Interviewer: What surface does this 75-residue minibinder cover on its target, a calcineurin-like phosphoesterase domain-containing protein from Lactobacillales?

Target: MKYFIADLHFYHEAVITFSDRPFQDVTEMNKQLINNWNKVVKSPKDEVYILGDFVYRGTGEQANQILKKLRGRKYLIKGNHENYLKDEAFDSTLFEWVKDYYSFKYNKRRFVLFHYPILEWDGFYQGAIHLYGHVHNTRVAYFKDMLGATAMNVGVDMIDYKPISIDEVVQVVSQREMP

Starting binder: QHFLTDEDERRVRQFNAPEAVAFLREAIAEAAERIGGGSKMTAEDIDELRELLDHHPDDPAKLVFLFRYMRELAQ

A model of the two together, with the target as the first chain:
């Protein structure tokens, strides 16, 4: 199964207040995000695409420890806060790859993964789905109106703090496209 | 020494959202100028503060929290 998630912000205590996350402190947040991931991602062959801002304020070794606790194969689309990648202690083999942008087809439909919300994307006029993060739960109506029915924010603050499956994404987009 | 004071916090608590944003934008710029001159704030701290301000320009309670967070980072 393919899953998507963005803006986990592991180790980022301030995000709890600013994004109104339902956690008491950073220790609880980290633990609950790991538990939520592992409740959904059941197979070591499941693929999880992380659309950026995975660890914020954490070290490379702390990122290693988080990744080792998360089930499945992990793919990173970089956000604007990925400084743990530069730490010599970080084990880059814990990601299958790290890219700035990724596009693929699923059931004849194109998916475009980028950390930022963008106005148009490859296959836009053919109903390609854009997945993004970065803006958390801010200006929800603005982004929905601006980007249209085939763009979806997969930041944890928008998807109940757990990975969302590709089949769920298609279902949400299909509901938005219906009159 | 006289940066991000208790009086500054009192003022931010009394500001409307546009006034708080203007004040915080200048305070973050001053904090950025103090990097490497004995300040405990880092470039990463400045990037975070700018992003938080950009994401919450119309939320007075979060703007007050942003000021308090700046004080914490400066210690």
């Amino acid at each position: 199964m393919k899953y998507f998630i963005a803006d986990l912000h592991f180790y980022h205590e301030a995000v709890i207040t600013f994004s109104d996350r339902p956690f008491q402190d950073v220790t609880e947040m980290n633990k609950q995000l790991i538990n939520n991931w592992n409740k959904v991602v059941k197979s070591p062959k499941d693929e999880v695409y992380i659309l950026g801002d995975f660890v914020y304020r954490g070290t490379g070794e702390q990122a290693n420890q988080i990744l080792k606790k998360l089930r499945g194969r992990k793919y990173l689309i970089k956000g604007n806060h990925e400084n743990y990648l530069k730490d010599e202690a970080f084990d880059s083999t814990l990601f299958e790859w790290v890219k700035d942008y990724y596009s693929f087809k699923y059931n004849k439909r194109r998916f475009v993964l980028f950390h930022y919300p963008i106005l148009e994307w490859d296959g836009f006029y053919q109903g390609a789905i854009h997945l993004y993060g970065h803006v958390h739960n801010t200006r929800v109506a603005y982004f929905k109106d601006m980007l249209g029915a085939t763009a979806m924010n997969v930041g944890v603050d928008m998807i109940d703090y757990k990975p969302i499956s590709i089949d769920e994404v298609v279902q949400v987009v299909s509901q938005r496209e219906m009159p | 020494q006289h940066f991000l004071t208790d009086e500054d916090e009192r003022r931010v608590r009394q500001f409307n959202a546009p006034e708080a944003v203007a004040f915080l934008r200048e305070a973050i710029a001053e904090a950025a100028e103090r990097i490497g001159g004995g300040s405990k704030m880092t470039a990463e701290d400045i990037d975070e503060l700018r992003e938080l301000l950009d994401h919450h320009p119309d939320d007075p309670a979060k703007l007050v929290f942003l000021f308090r967070y700046m004080r914490e980072l400066a210690q």

Designer: Binder helices 3 and 4 lie across a helix and several histidine-bearing loops. Every structure and change in binding here is a prediction, not a measurement. Each step modifies the parent sequence, meaning the best design so far.

Interviewer: Would Leu52Tyr make binding weaker or stronger?

Designer: Weaker, the prediction says. Leu52, in helix 3, rests against target Phe18. Tyrosine keeps that contact and hydrogen-bonds to target His12, but binder Glu51 stops packing against target His81. The larger ring may unsettle its neighbours, despite new contacts elsewhere.

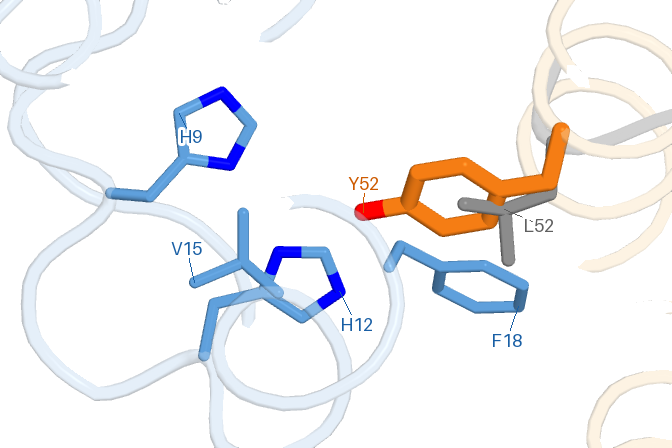
Leu52Tyr near target His12 and Phe18, with the old side chain gray, the new one orange and target residues blue. Here and below, any dashes link polar atoms that lie close in one sampled model; the text goes by what most predictions agree on, which may be fewer bonds.

Interviewer: Does Leu52Trp with His56Leu retain, exceed or fall short of the parent sequence's binding?

Designer: It retains the predicted binding. Tryptophan reaches beyond target Phe18 to His12, Val15 and His136, while the binder's loop residue 56 still touches Phe18. Binder Glu51 again loses its packing, possibly offsetting the added surface. Neither substitution is kept.

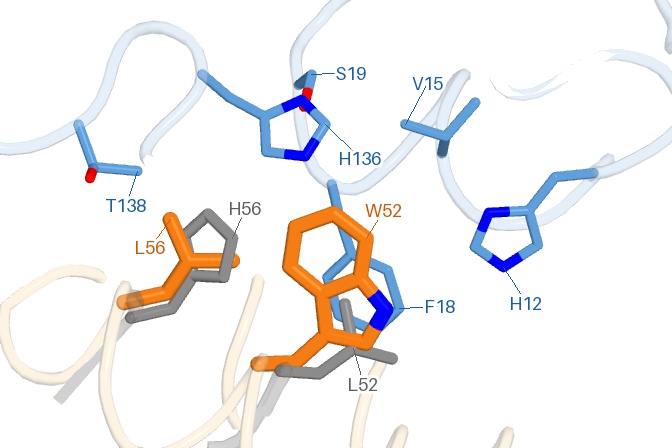
Leu52Trp and His56Leu with target His12, Val15, Phe18 and His136.

Interviewer: Does Glu44Tyr enhance binding?

Designer: No, computed binding is about unaltered. This helix 3 position trades a hydrogen bond to target Asn83 for one to the Arg57 backbone, plus packing against Tyr56, Arg57 and Asn83. The exchange looks even, and glutamate stays.

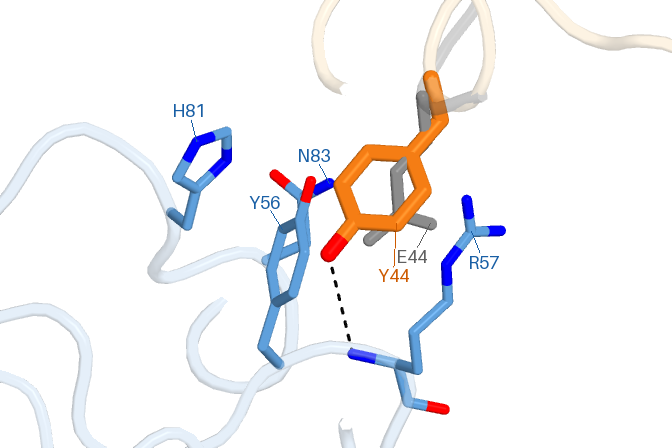
Glu44Tyr with target Tyr56, Arg57 and Asn83.

Interviewer: Weaker or stronger: Arg34Leu with Gly37Lys?

Designer: Neither, as modelled. Position 34 in helix 2 and position 37 in a loop make no lasting target contact before or after, and both substitutions are dropped.

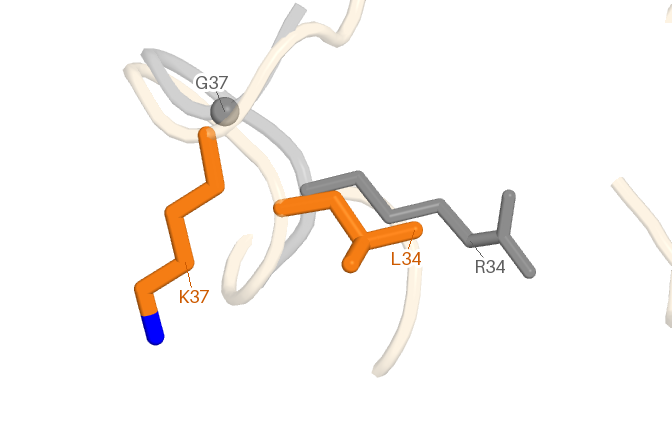
Arg34Leu and Gly37Lys, with no target residue close enough to draw.

Interviewer: Do Glu44Lys and Glu51Asn together make a better or worse binder?

Designer: A far worse one, by prediction. Glu44 loses its hydrogen bond to target Asn83, and Glu51 its bonds to target Asn80 and His81; the replacements only graze the surface. Further along helix 3, His55 leaves target His134. The lost bonds probably matter, though neither substitution can be blamed alone.

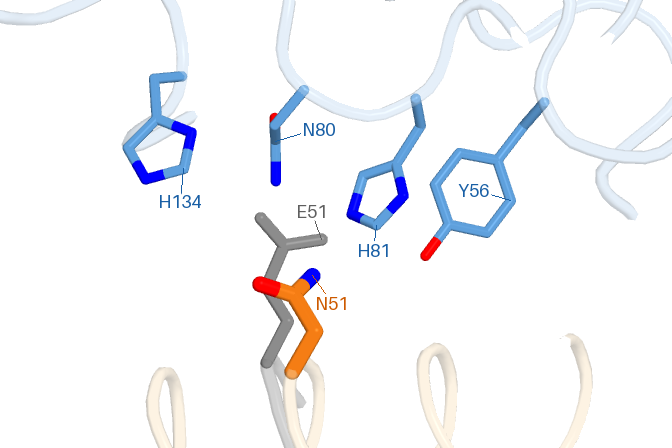
Glu51Asn with target Asn80, His81 and His134.

Interviewer: True or false: Glu51Arg binds about as well as the parent sequence?

Designer: False; it is expected to bind worse. Arginine removes a negative charge near target Asp53 and lies against His134, but gives up the bonds to Asn80 and His81. Binder Glu48 also loses its bonds to target His12 and Arg57, and binder His55 its packing. That polar network apparently outweighs any relief from repulsion.

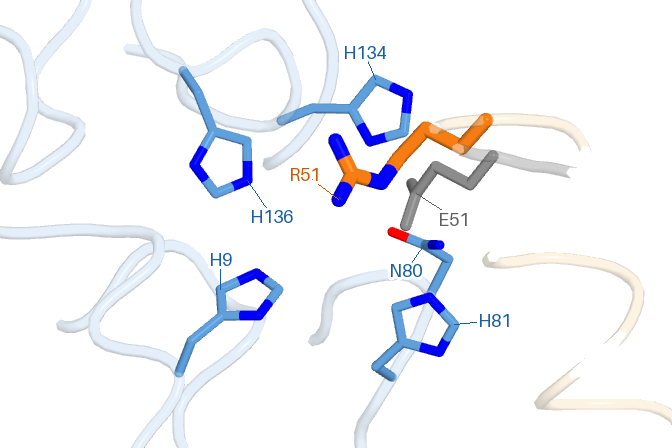
Glu51Arg with target Asn80, His81 and His134.

Interviewer: Would Ala61Glu weaken or strengthen binding?

Designer: Probably neither; the predictions are roughly equal. Neither side chain holds a target contact, so the added charge has no evident partner. Alanine stays.

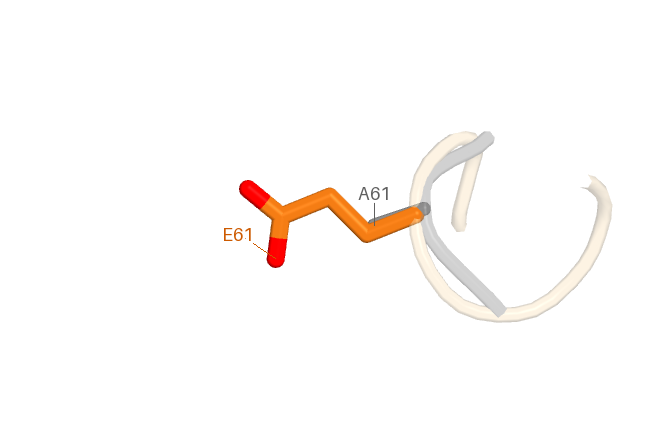
Ala61Glu, with no target residue in drawing range.

Interviewer: Does Lys62Val with Leu66Phe match, exceed or fall short of the parent sequence?

Designer: Its predicted binding falls far short. Both helix 4 positions still touch target Phe18, but valine cannot reproduce lysine's salt bridge to target Asp20 or its hydrogen bond to the Phe18 backbone. Those losses are a plausible cause, though the bulkier residue 66 may contribute.

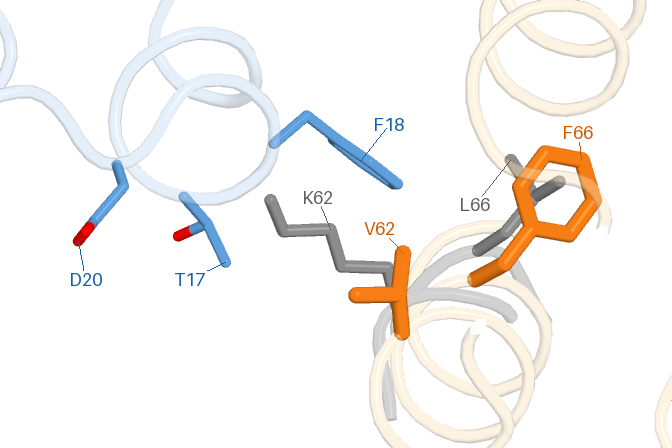
Lys62Val and Leu66Phe with target Thr17, Phe18 and Asp20.

Interviewer: Does Phe65Ala enhance binding?

Designer: Yes, it enhances predicted binding and joins the parent sequence. In helix 4, phenylalanine touches target Thr17 and Phe18; alanine touches only Phe18. Elsewhere, binder Tyr69 gains packing against Phe18, binder His56 hydrogen-bonds to its backbone in place of Lys62, and binder Glu44 gains a salt bridge to target Arg57. Removing the ring may let the surrounding residues settle better.

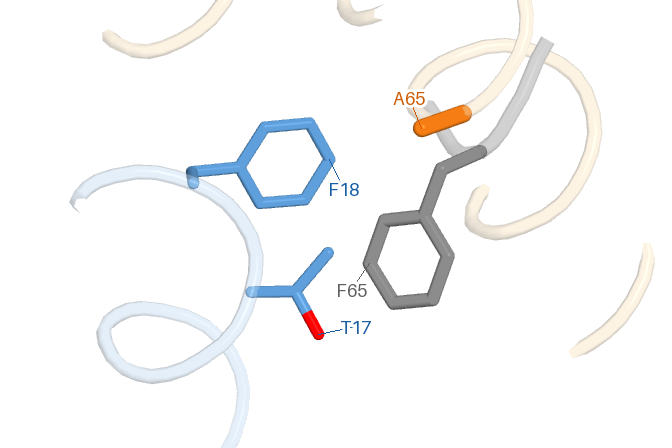
Phe65Ala with target Thr17 and Phe18.

Interviewer: Weaker or stronger: Glu48Phe?

Designer: Much weaker, as computed. From helix 3, Glu48 hydrogen-bonds to target His12 and Tyr56 and pairs with Arg57. Phenylalanine preserves only the packing against His12 and Tyr56, and binder Glu44 loses its hold on Arg57 too. This spot seems to need a carboxylate.

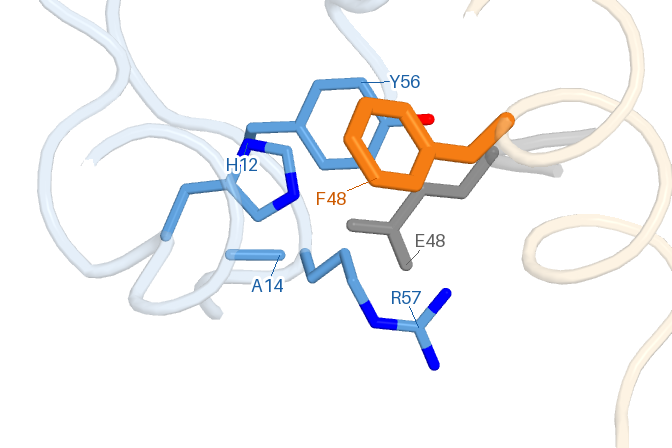
Glu48Phe with target His12, Tyr56 and Arg57.

Interviewer: Is the binder better or worse with Leu52Phe and Tyr69Arg?

Designer: Far worse in predicted binding. Residue 52 still meets target Phe18, and residue 69, in helix 4, still meets Ala14 and Phe18. However, arginine brings positive charge near target Arg57, and binder His56 and Ala65 stop packing against Phe18. Repulsion, crowding or both could be responsible.

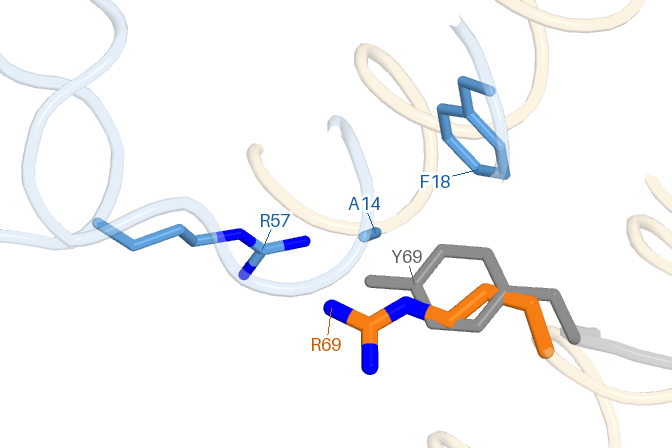
Tyr69Arg with target Ala14, Phe18 and Arg57.

Interviewer: True or false: Arg68Gln leaves binding about equal?

Designer: True, according to the prediction. Neither residue engages the target steadily, so this charge appears unimportant to the interface. Arginine remains.

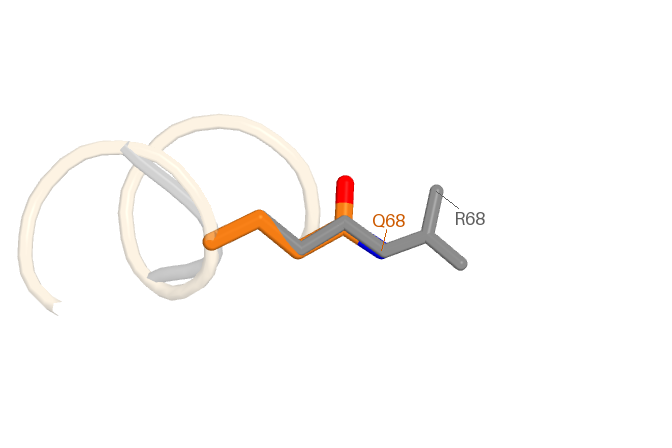
Arg68Gln, with no target residue near enough to show.

Interviewer: Would the Thr5Ser variant bind more weakly or more strongly?

Designer: Most likely neither, as modelled. It removes a methyl group from a binder loop that has no persistent target contact either way, and it is not adopted.

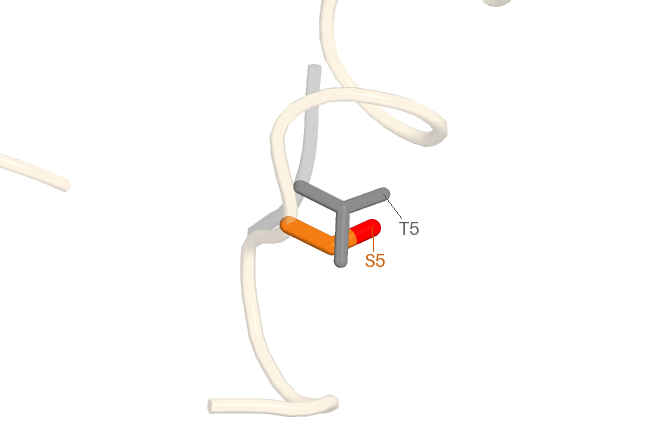
Thr5Ser, with no target residue close enough to draw.

Interviewer: Does Leu66Met retain, exceed or fall short of the parent sequence's binding?

Designer: It is predicted to retain it. Methionine lies against target Phe18 as leucine does, suggesting that either medium-sized hydrophobic side chain serves. Leucine stays.

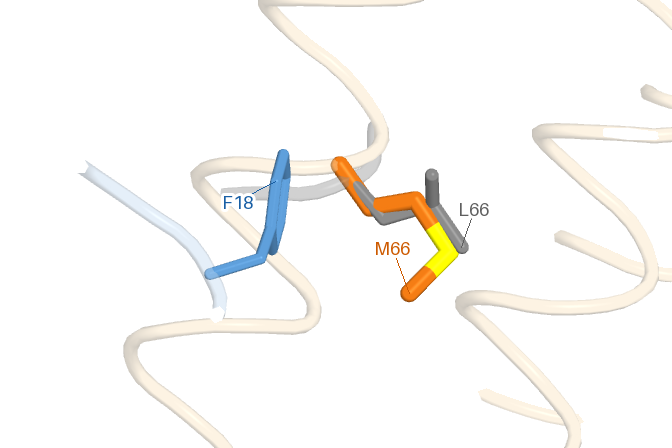
Leu66Met with target Phe18.

Interviewer: Does Asp45Glu with Asp54Trp enhance binding?

Designer: No, the pair reduces computed binding. In helix 3, residue 45 keeps its salt bridge to target Arg57, and residue 54 only brushes target Arg139 in either form. Binder Glu44 loses its bridge to Arg57, perhaps displaced by the longer acid beside it, but the two substitutions' effects cannot be separated.

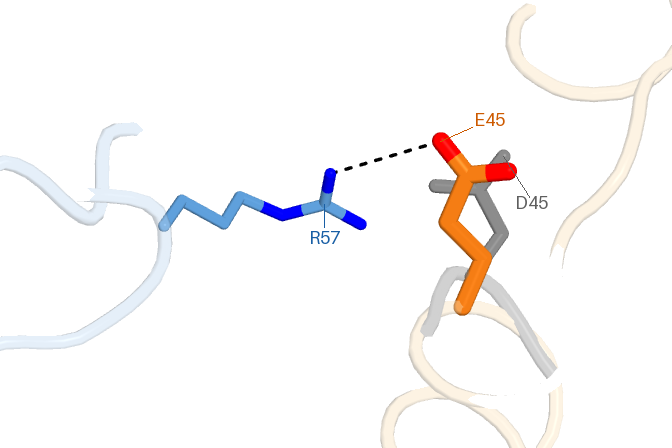
Asp45Glu with target Arg57.

Interviewer: Weaker or stronger: Arg34Gln with His55Met?

Designer: Stronger, by prediction, and both enter the parent sequence. In helix 3, His55 touches only target His134, whereas flexible, nonpolar methionine extends across His134, Val135 and His136. Residue 34 still has no stable target contact. The contacts point toward methionine, but no variant isolates it.

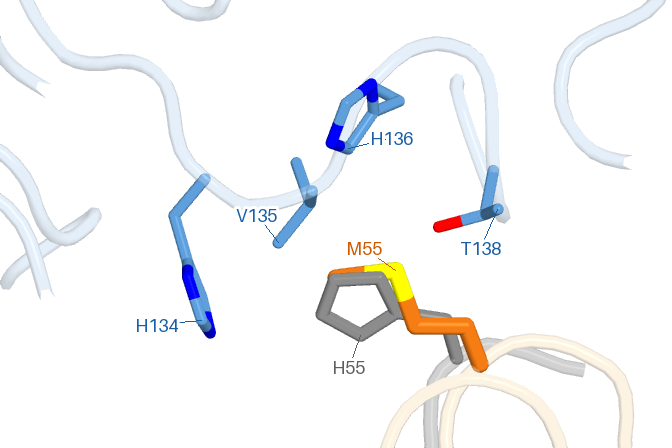
His55Met with target His134, Val135 and His136.

Interviewer: On this parent sequence, does Leu52Tyr make a better or worse binder?

Designer: A far worse one is predicted. Tyrosine adds target His12 to leucine's Phe18 contact, now without a hydrogen bond, while binder Glu44 abandons target Arg57 for packing against Tyr56. Size alone is an incomplete explanation, since tryptophan is tolerated alongside His56Leu; tyrosine's shape or hydroxyl may fit poorly.

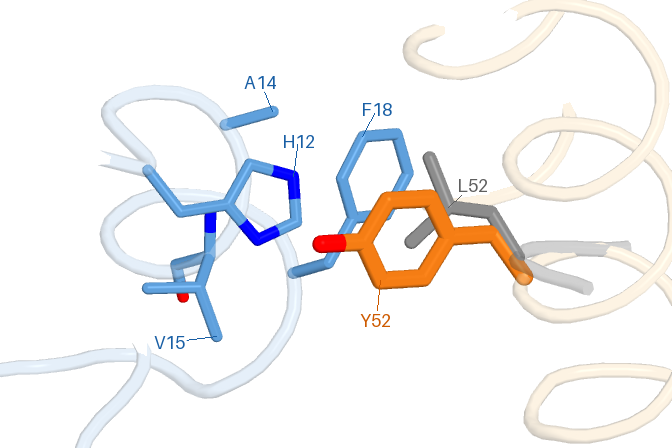
Leu52Tyr with target His12, Ala14, Val15 and Phe18.

Interviewer: Which design is best overall?

Designer: The one carrying Arg34Gln, His55Met and Phe65Ala. It is predicted to bind far better than the starting binder, with a confidently modelled interface.

Final binder: QHFLTDEDERRVRQFNAPEAVAFLREAIAEAAEQIGGGSKMTAEDIDELRELLDMHPDDPAKLVALFRYMRELAQ

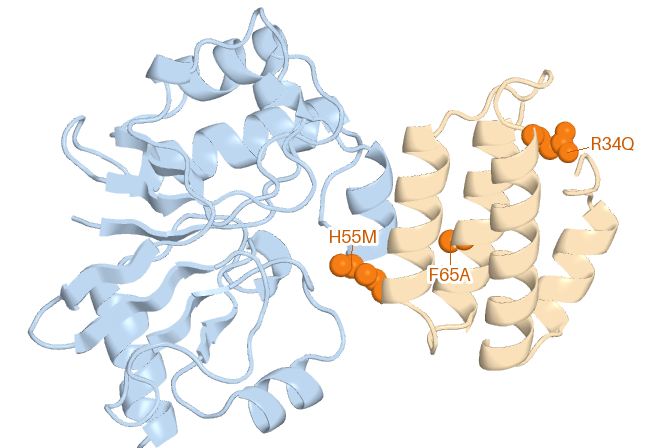
The final complex, with the target pale blue, the binder pale orange and the side chains from Arg34Gln, His55Met and Phe65Ala as orange spheres.

Interviewer: What does this target want from a binder?

Designer: The predictions favor an acidic face on helix 3. Binder Glu44, Asp45 and Glu48 gather around target Arg57, with Glu48 also bonding to target His12, while binder Glu51 bonds to target Asn80 and His81. Position 44 also accepts tyrosine.

They also favor a snug cluster around target Phe18: binder Leu52, His56 and Tyr69, a small residue at 65, leucine or methionine at 66, and Lys62 reaching to target Asp20. Methionine at binder position 55 appears to suit the target's His134 to His136 loop.

They disfavor tyrosine at 52 and losing the carboxylates at 48 or 51. Paired substitutions also caution against removing Lys62 or placing positive charge at 69. Changes away from the interface make little predicted difference on their own, and extra packing seems a poor trade for established polar bonds.